The starting design is a 117-residue nanobody modelled against a bacterial DUF2945 domain-containing protein. All three of its CDR loops meet the target, with CDR3 lying against a group of strands.

Target sequence: MPQEFRRGDRVEWNFRGRRVVGKVRKRLTARTEVAGQVVAASKDDPRYLVRSEKTGKETVRRPSGLTKLS

Starting binder: QVQLQESGGGLVQAGGSLRLSCAASGSISSNYDVGWYRQAPGKQRELVAVIDGGDTNYADSVKGRFTISRDNAKNTVYLQMDSLRPEDTAVYYCNAINSALPSMQYWGQGTQVTVSS

Residues are numbered sequentially along each chain, not by an antibody scheme. Every structure and outcome here is a computed prediction, and none has been confirmed by experiment.

The target's Arg16, in a loop, is surrounded by binder residues: Asp33 forms a salt bridge with it, Asn95 hydrogen-bonds to it, and Val50 and Ile97 rest against it. Asp33 and Ile97 also touch target Phe15. In CDR2, Asp52 and Asp55 pair with target Lys57 and Lys54, while Asn57 meets target Arg18. In CDR3, Ser99 and Ala100 make backbone hydrogen bonds to the target strand carrying Thr59 and Val60, and Leu101 and Met104 reach target Gln37.

Each trial makes a replacement in the parent, meaning the best binder so far.

## Trial 1: Asp33Glu

Does Asp33Glu compromise binding? Yes, predicted binding is weaker. The parent's aspartate fits against target Phe15 and Arg16, but with glutamate the binder cannot be placed confidently. The charge is unchanged and the side chain is one carbon longer, which suggests that a negative charge alone is not enough here.

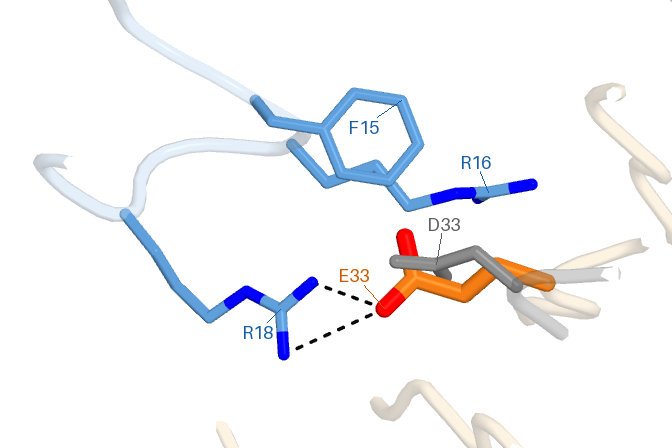
Asp33Glu, with the old side chain in gray, the new one in orange and target Phe15, Arg16 and Arg18 in blue. In every panel, a dashed line is a polar contact in that particular model; the text goes by what most predictions agree on, which may be fewer bonds.

## Trial 2: Asn95Gly

Is it true that the Asn95Gly variant binds less tightly than the parent? It is, according to the prediction. Glycine has no side chain to reproduce asparagine's hydrogen bonding to target Arg16, and it may also make the base of CDR3 more flexible. No reliable bound arrangement emerges.

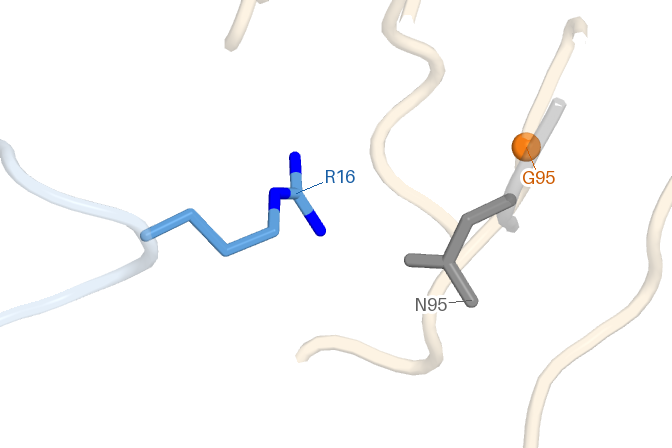
Asn95Gly beside target Arg16.

## Trial 3: Asp33Phe

If only variants that improve binding are worth making, does Asp33Phe qualify? It doesn't; predicted binding goes down. A bulky, uncharged ring cannot keep the salt bridge to target Arg16 and may crowd that loop. The binder's position becomes uncertain.

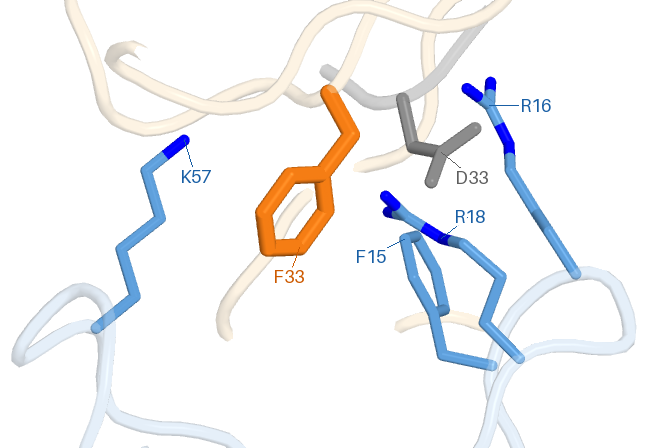
Asp33Phe among target Phe15, Arg16, Arg18 and Lys57.

## Trial 4: Asp33Leu

Does Asp33Leu weaken binding? Yes, it is predicted to, and the complex is no longer modelled with confidence. Leucine branches much as aspartate does but lacks its side-chain oxygens, so losing a polar partner for target Arg16 is a plausible cause.

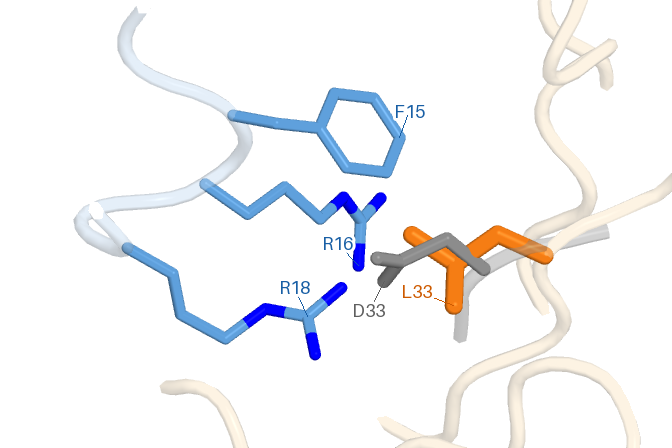
Asp33Leu next to target Phe15, Arg16 and Arg18.

## Trial 5: Ala100Thr

Would Ala100Thr compromise binding? No, modelled binding is about the same. Threonine keeps alanine's backbone hydrogen bonds to target Thr59 and Val60 and adds a contact with target Ala35. That brings no evident gain, so the starting design remains the parent.

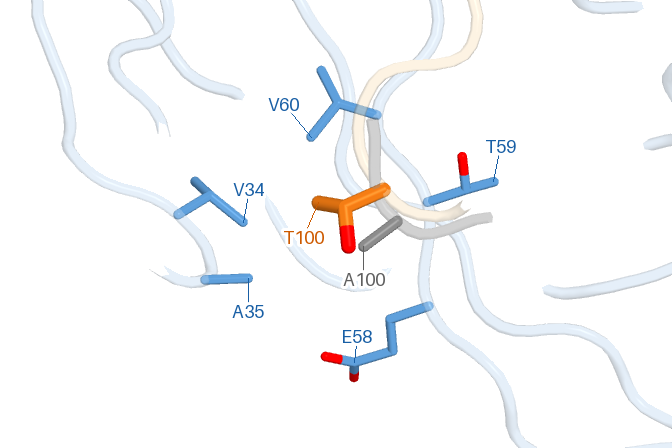
Ala100Thr with target Val34, Ala35, Glu58, Thr59 and Val60.

## Trial 6: Ala100Leu

True or false: the Ala100Leu variant binds less tightly than the parent? False; it is predicted to bind more tightly. The backbone hydrogen bonds remain, and the longer side chain now lies against target Val34, Glu58 and Thr59. Leucine probably covers strand surface that alanine cannot reach. This replacement is carried forward.

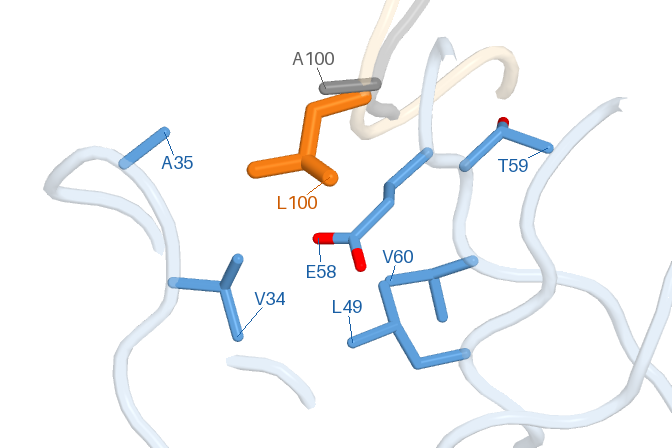
Ala100Leu amid target Val34, Ala35, Leu49, Glu58, Thr59 and Val60.

## Trial 7: Leu101Arg

With a budget only for tighter binders, does Leu101Arg qualify? It doesn't; expected binding falls sharply. In the parent, Leu101 nestles against target Val34, Gln37 and Val60. Arginine would bring a charge next to valines that cannot compensate for it, which may explain why no convincing complex forms.

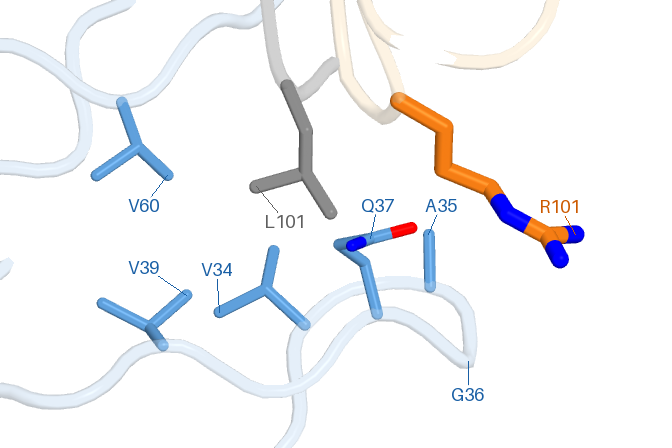
Leu101Arg near target Val34, Gln37, Val39 and Val60.

## Trial 8: Leu101Phe

Does Leu101Phe weaken binding? No, it strengthens predicted binding. Phenylalanine retains the contacts with target Val34, Gln37 and Val60 and extends to Val39, so the broad ring seems to fill this largely hydrophobic patch better. Nearby, binder Ser99 gains a hydrogen bond to target Lys57, and binder Leu100 now touches target Val60. The parent takes on Phe101 alongside Leu100.

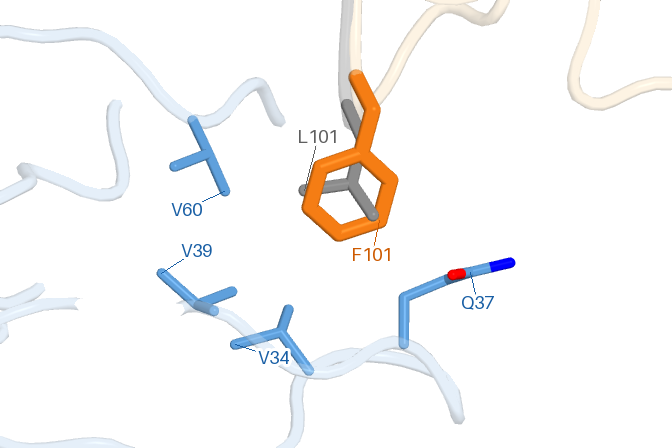
Leu101Phe with target Val34, Gln37, Val39 and Val60.

## Trial 9: Ile97Asp

Is binding compromised by Ile97Asp? Yes, severely so in the prediction. Isoleucine presses against target Phe15 and Arg16, whereas aspartate leaves the binder without a dependable placement. An acid near an arginine can look attractive, but this position appears to need nonpolar bulk against the target's aromatic ring.

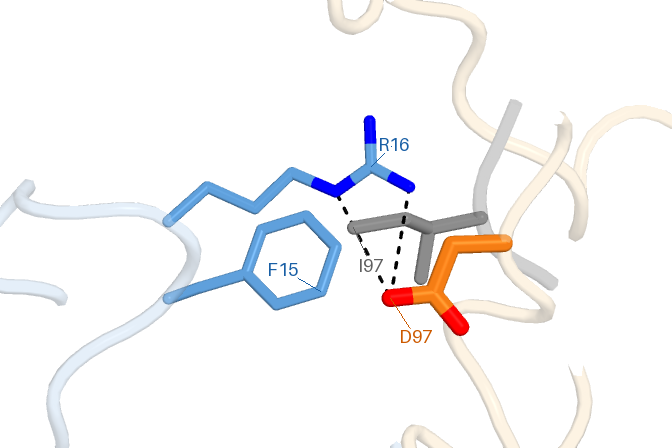
Ile97Asp beside target Phe15 and Arg16.

## Trial 10: Met104His

Is it true that the Met104His variant holds the target less tightly than the parent? True, its computed binding is weaker. Both side chains only graze target Gln37, so their own contacts do not explain the drop. Binder Leu100 loses its contact with target Val60, hinting at an indirect effect on CDR3.

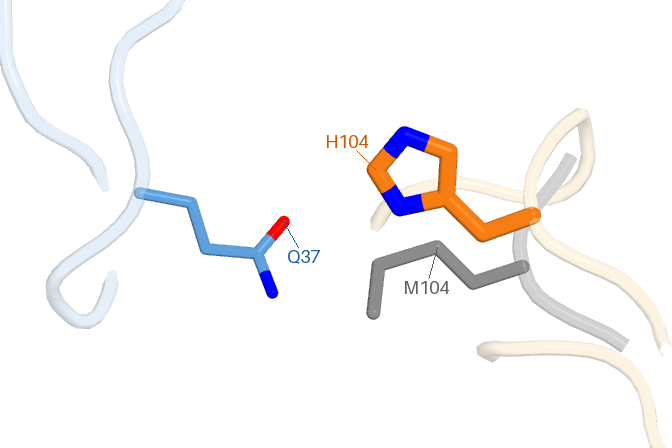
Met104His near target Gln37.

## Trial 11: Ser99Tyr

If a variant must improve binding to earn a place, does Ser99Tyr qualify? It doesn't; predicted binding drops steeply. Tyrosine gives up serine's hydrogen bond to target Lys57 for one to Trp13, keeps the backbone bond to Thr59, and contacts target Phe15, Lys57, Glu58 and Thr59. Binder Pro102 also meets target Phe15.

Meanwhile, binder Leu47 loses touch with target Arg16, and binder Leu100 with target Val60. The large ring may disturb how the binder sits, though the contacts hardly account for so large a loss. A residue that touches more of the target need not make a better interface.

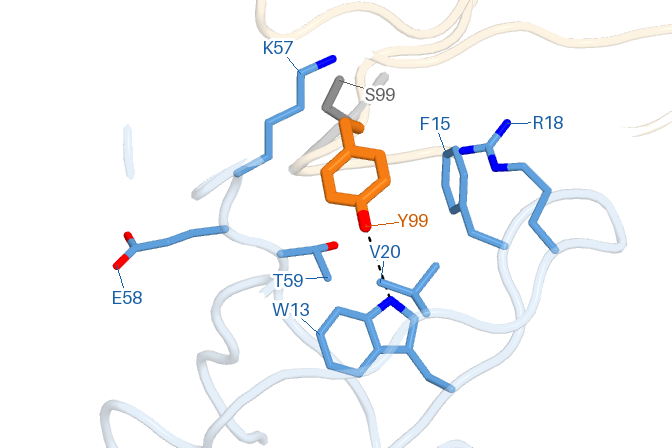
Ser99Tyr among target Trp13, Phe15, Lys57, Glu58 and Thr59.

## Trial 12: Leu100Ser

Does Leu100Ser weaken binding? Yes, by a large predicted margin, and the binder's placement becomes unreliable. Serine could in principle make the same backbone hydrogen bonds, but it is probably too small and polar to replace leucine's packing against target Glu58, Thr59 and Val60.

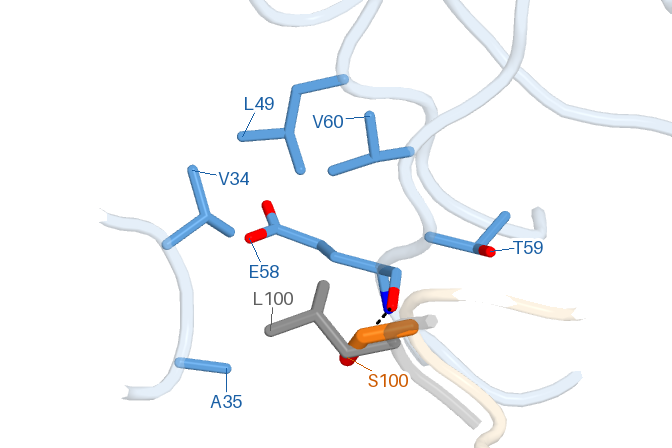
Leu100Ser with target Val34, Ala35, Leu49, Glu58, Thr59 and Val60.

## Trial 13: Asn95Arg

Would Asn95Arg compromise binding? Yes, modelled binding suffers greatly. The parent's asparagine hydrogen-bonds to target Arg16, while the variant has no well-defined seat on the target. A long, positive side chain would likely both crowd and repel that arginine.

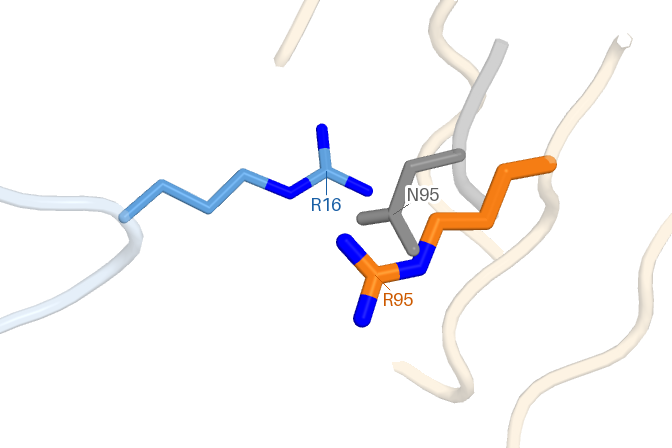
Asn95Arg next to target Arg16.

## Trial 14: Asp33Glu

True or false: with Leu100 and Phe101 in place, the Asp33Glu variant binds less tightly than the parent? True, it is expected to bind less tightly. In this parent, Asp33 forms its salt bridge with target Lys57. Glutamate loses that bridge while keeping the contact with target Phe15 and the backbone hydrogen bond to target Arg16.

Target Arg16 also loses its contact with binder Leu47 and its backbone hydrogen bond with binder Asn95, and binder Ser99 no longer bonds to target Lys57. The extra length seems to unsettle the neighbors.

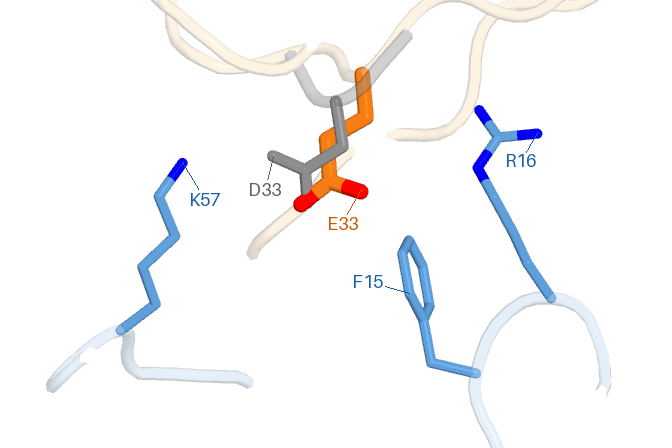
Asp33Glu beside target Phe15, Arg16 and Lys57.

## Trial 15: Asp33Ser

When only gains in binding count, does Asp33Ser qualify? It qualifies; predicted binding goes up. Serine keeps the contact with target Phe15 and the backbone bond to target Arg16, and adds a hydrogen bond to that arginine. Binder Asn57 gains one to target Arg18.

The salt bridge to target Lys57 disappears, as do the contacts of binder Leu47, Ser99 and Leu100 with target Arg16, Lys57 and Val60, respectively. Given how glutamate, phenylalanine and leucine fare, being small and polar appears to matter more here than being charged. Ser33 joins the parent.

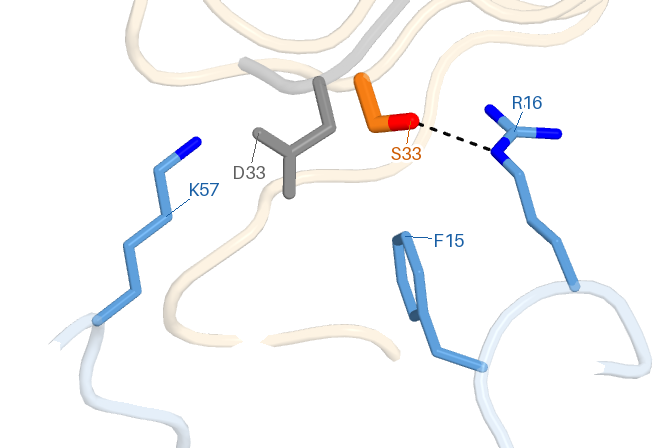
Asp33Ser with target Phe15, Arg16 and Lys57.

## Trial 16: Ser99Ile

Does Ser99Ile weaken binding? No, computed binding gets stronger. Serine now offers only a backbone hydrogen bond to target Thr59. Isoleucine keeps it and also leans on target Lys57, whose long hydrocarbon stem can suit a nonpolar partner.

The gain comes although binder Asp52 loses its salt bridge to target Lys57 and binder Leu100 its backbone bond to target Thr59. Isoleucine may fit a space where tyrosine is too large. It is carried forward.

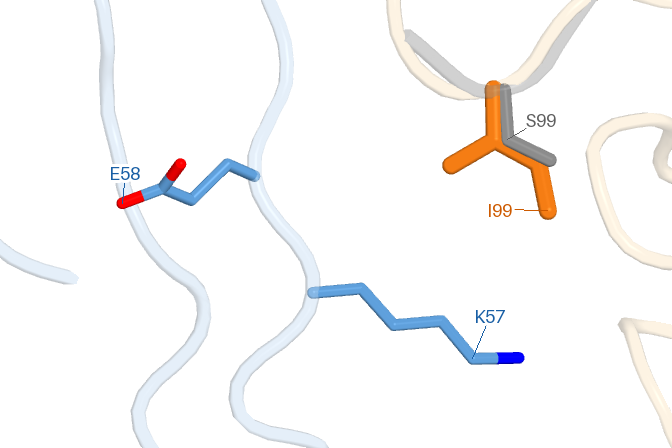
Ser99Ile alongside target Lys57 and Glu58.

## Trial 17: Met104Leu

Does Met104Leu compromise binding? No, predicted binding is essentially unchanged. Leucine, like methionine, merely brushes target Gln37, and the loss of binder Pro102's contact with target Arg61 carries no clear cost. The parent keeps Met104.

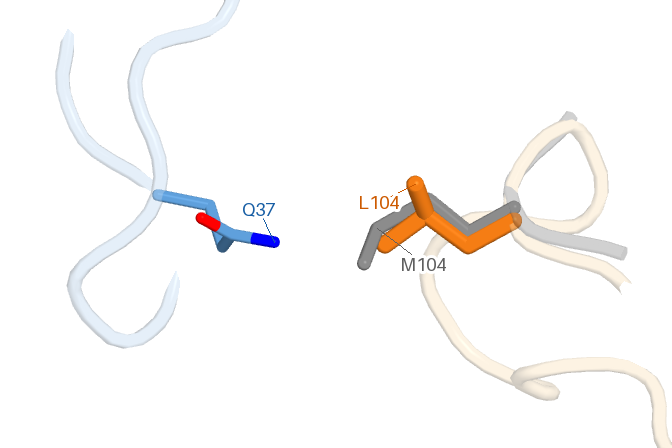
Met104Leu near target Gln37.

## Trial 18: Leu100Ile

Is it true that the Leu100Ile variant binds less tightly than the parent? Yes, its modelled binding is weaker. Isoleucine keeps the backbone bond to target Val60 and restores the one to Thr59, but loses the packing that leucine makes in this parent against target Glu58, Thr59 and Val60. The two side chains are the same size, so branching closer to the backbone is the likely problem.

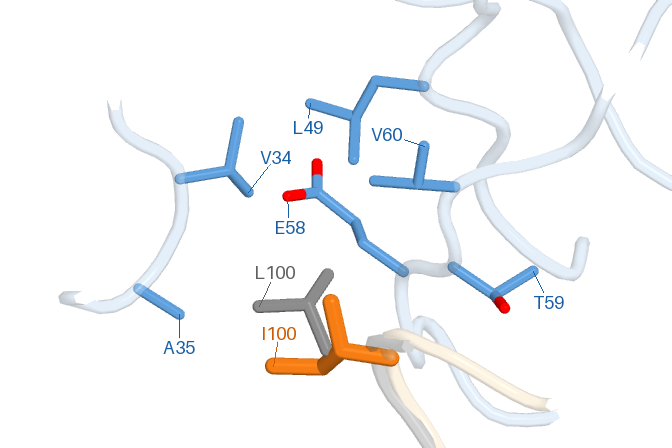
Leu100Ile amid target Val34, Ala35, Leu49, Glu58, Thr59 and Val60.

## Trial 19: Asn95Tyr

If the budget covers only improved binders, does Asn95Tyr qualify? It doesn't; predicted binding is far weaker. Asparagine's hydrogen bonds to target Arg16 give way to a glancing contact, and the binder's framework residue Tyr37 loses its own hydrogen bond to that arginine. Binder Leu100 regains a backbone bond to target Thr59, apparently too little to offset the disruption.

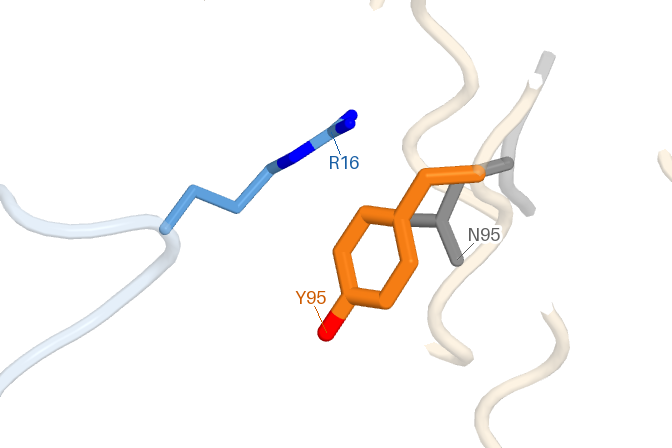
Asn95Tyr beside target Arg16.

## The resulting design

The best design overall is Asp33Ser + Ser99Ile + Ala100Leu + Leu101Phe. It is predicted to bind far better than the starting design, and its interface is modelled with confidence.

Final binder: QVQLQESGGGLVQAGGSLRLSCAASGSISSNYSVGWYRQAPGKQRELVAVIDGGDTNYADSVKGRFTISRDNAKNTVYLQMDSLRPEDTAVYYCNAINILFPSMQYWGQGTQVTVSS

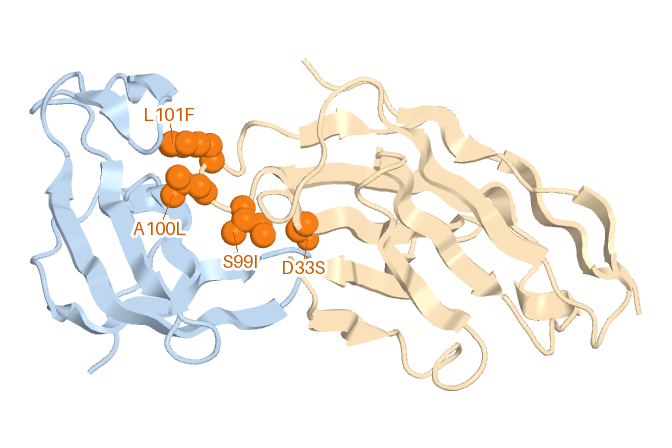
The whole final complex, with the target in pale blue, the binder in pale orange and the side chains that differ from the start as orange spheres.

The predictions favor a binder that grips two neighboring parts of this target. Around target Phe15 and Arg16, they favor compact hydrogen-bonding residues at binder positions 33 and 95, namely serine and asparagine, with nonpolar Ile97 alongside and support from Tyr37 and Val50. Longer or hydrophobic side chains at 33, glycine or bulky residues at 95, and aspartate at 97 are best avoided.

Along the target's strands, the predictions favor backbone hydrogen bonds reinforced by hydrophobic side chains of suitable shape. Binder Ile99 rests on target Lys57, binder Leu100 lies along target Glu58 to Val60, and binder Phe101 covers the target's valine-rich patch. They disfavor tyrosine at 99, serine or isoleucine in place of leucine at 100, and arginine at 101. Binder position 104 sits at the edge of the interface, where methionine and leucine are expected to serve about equally and histidine less well.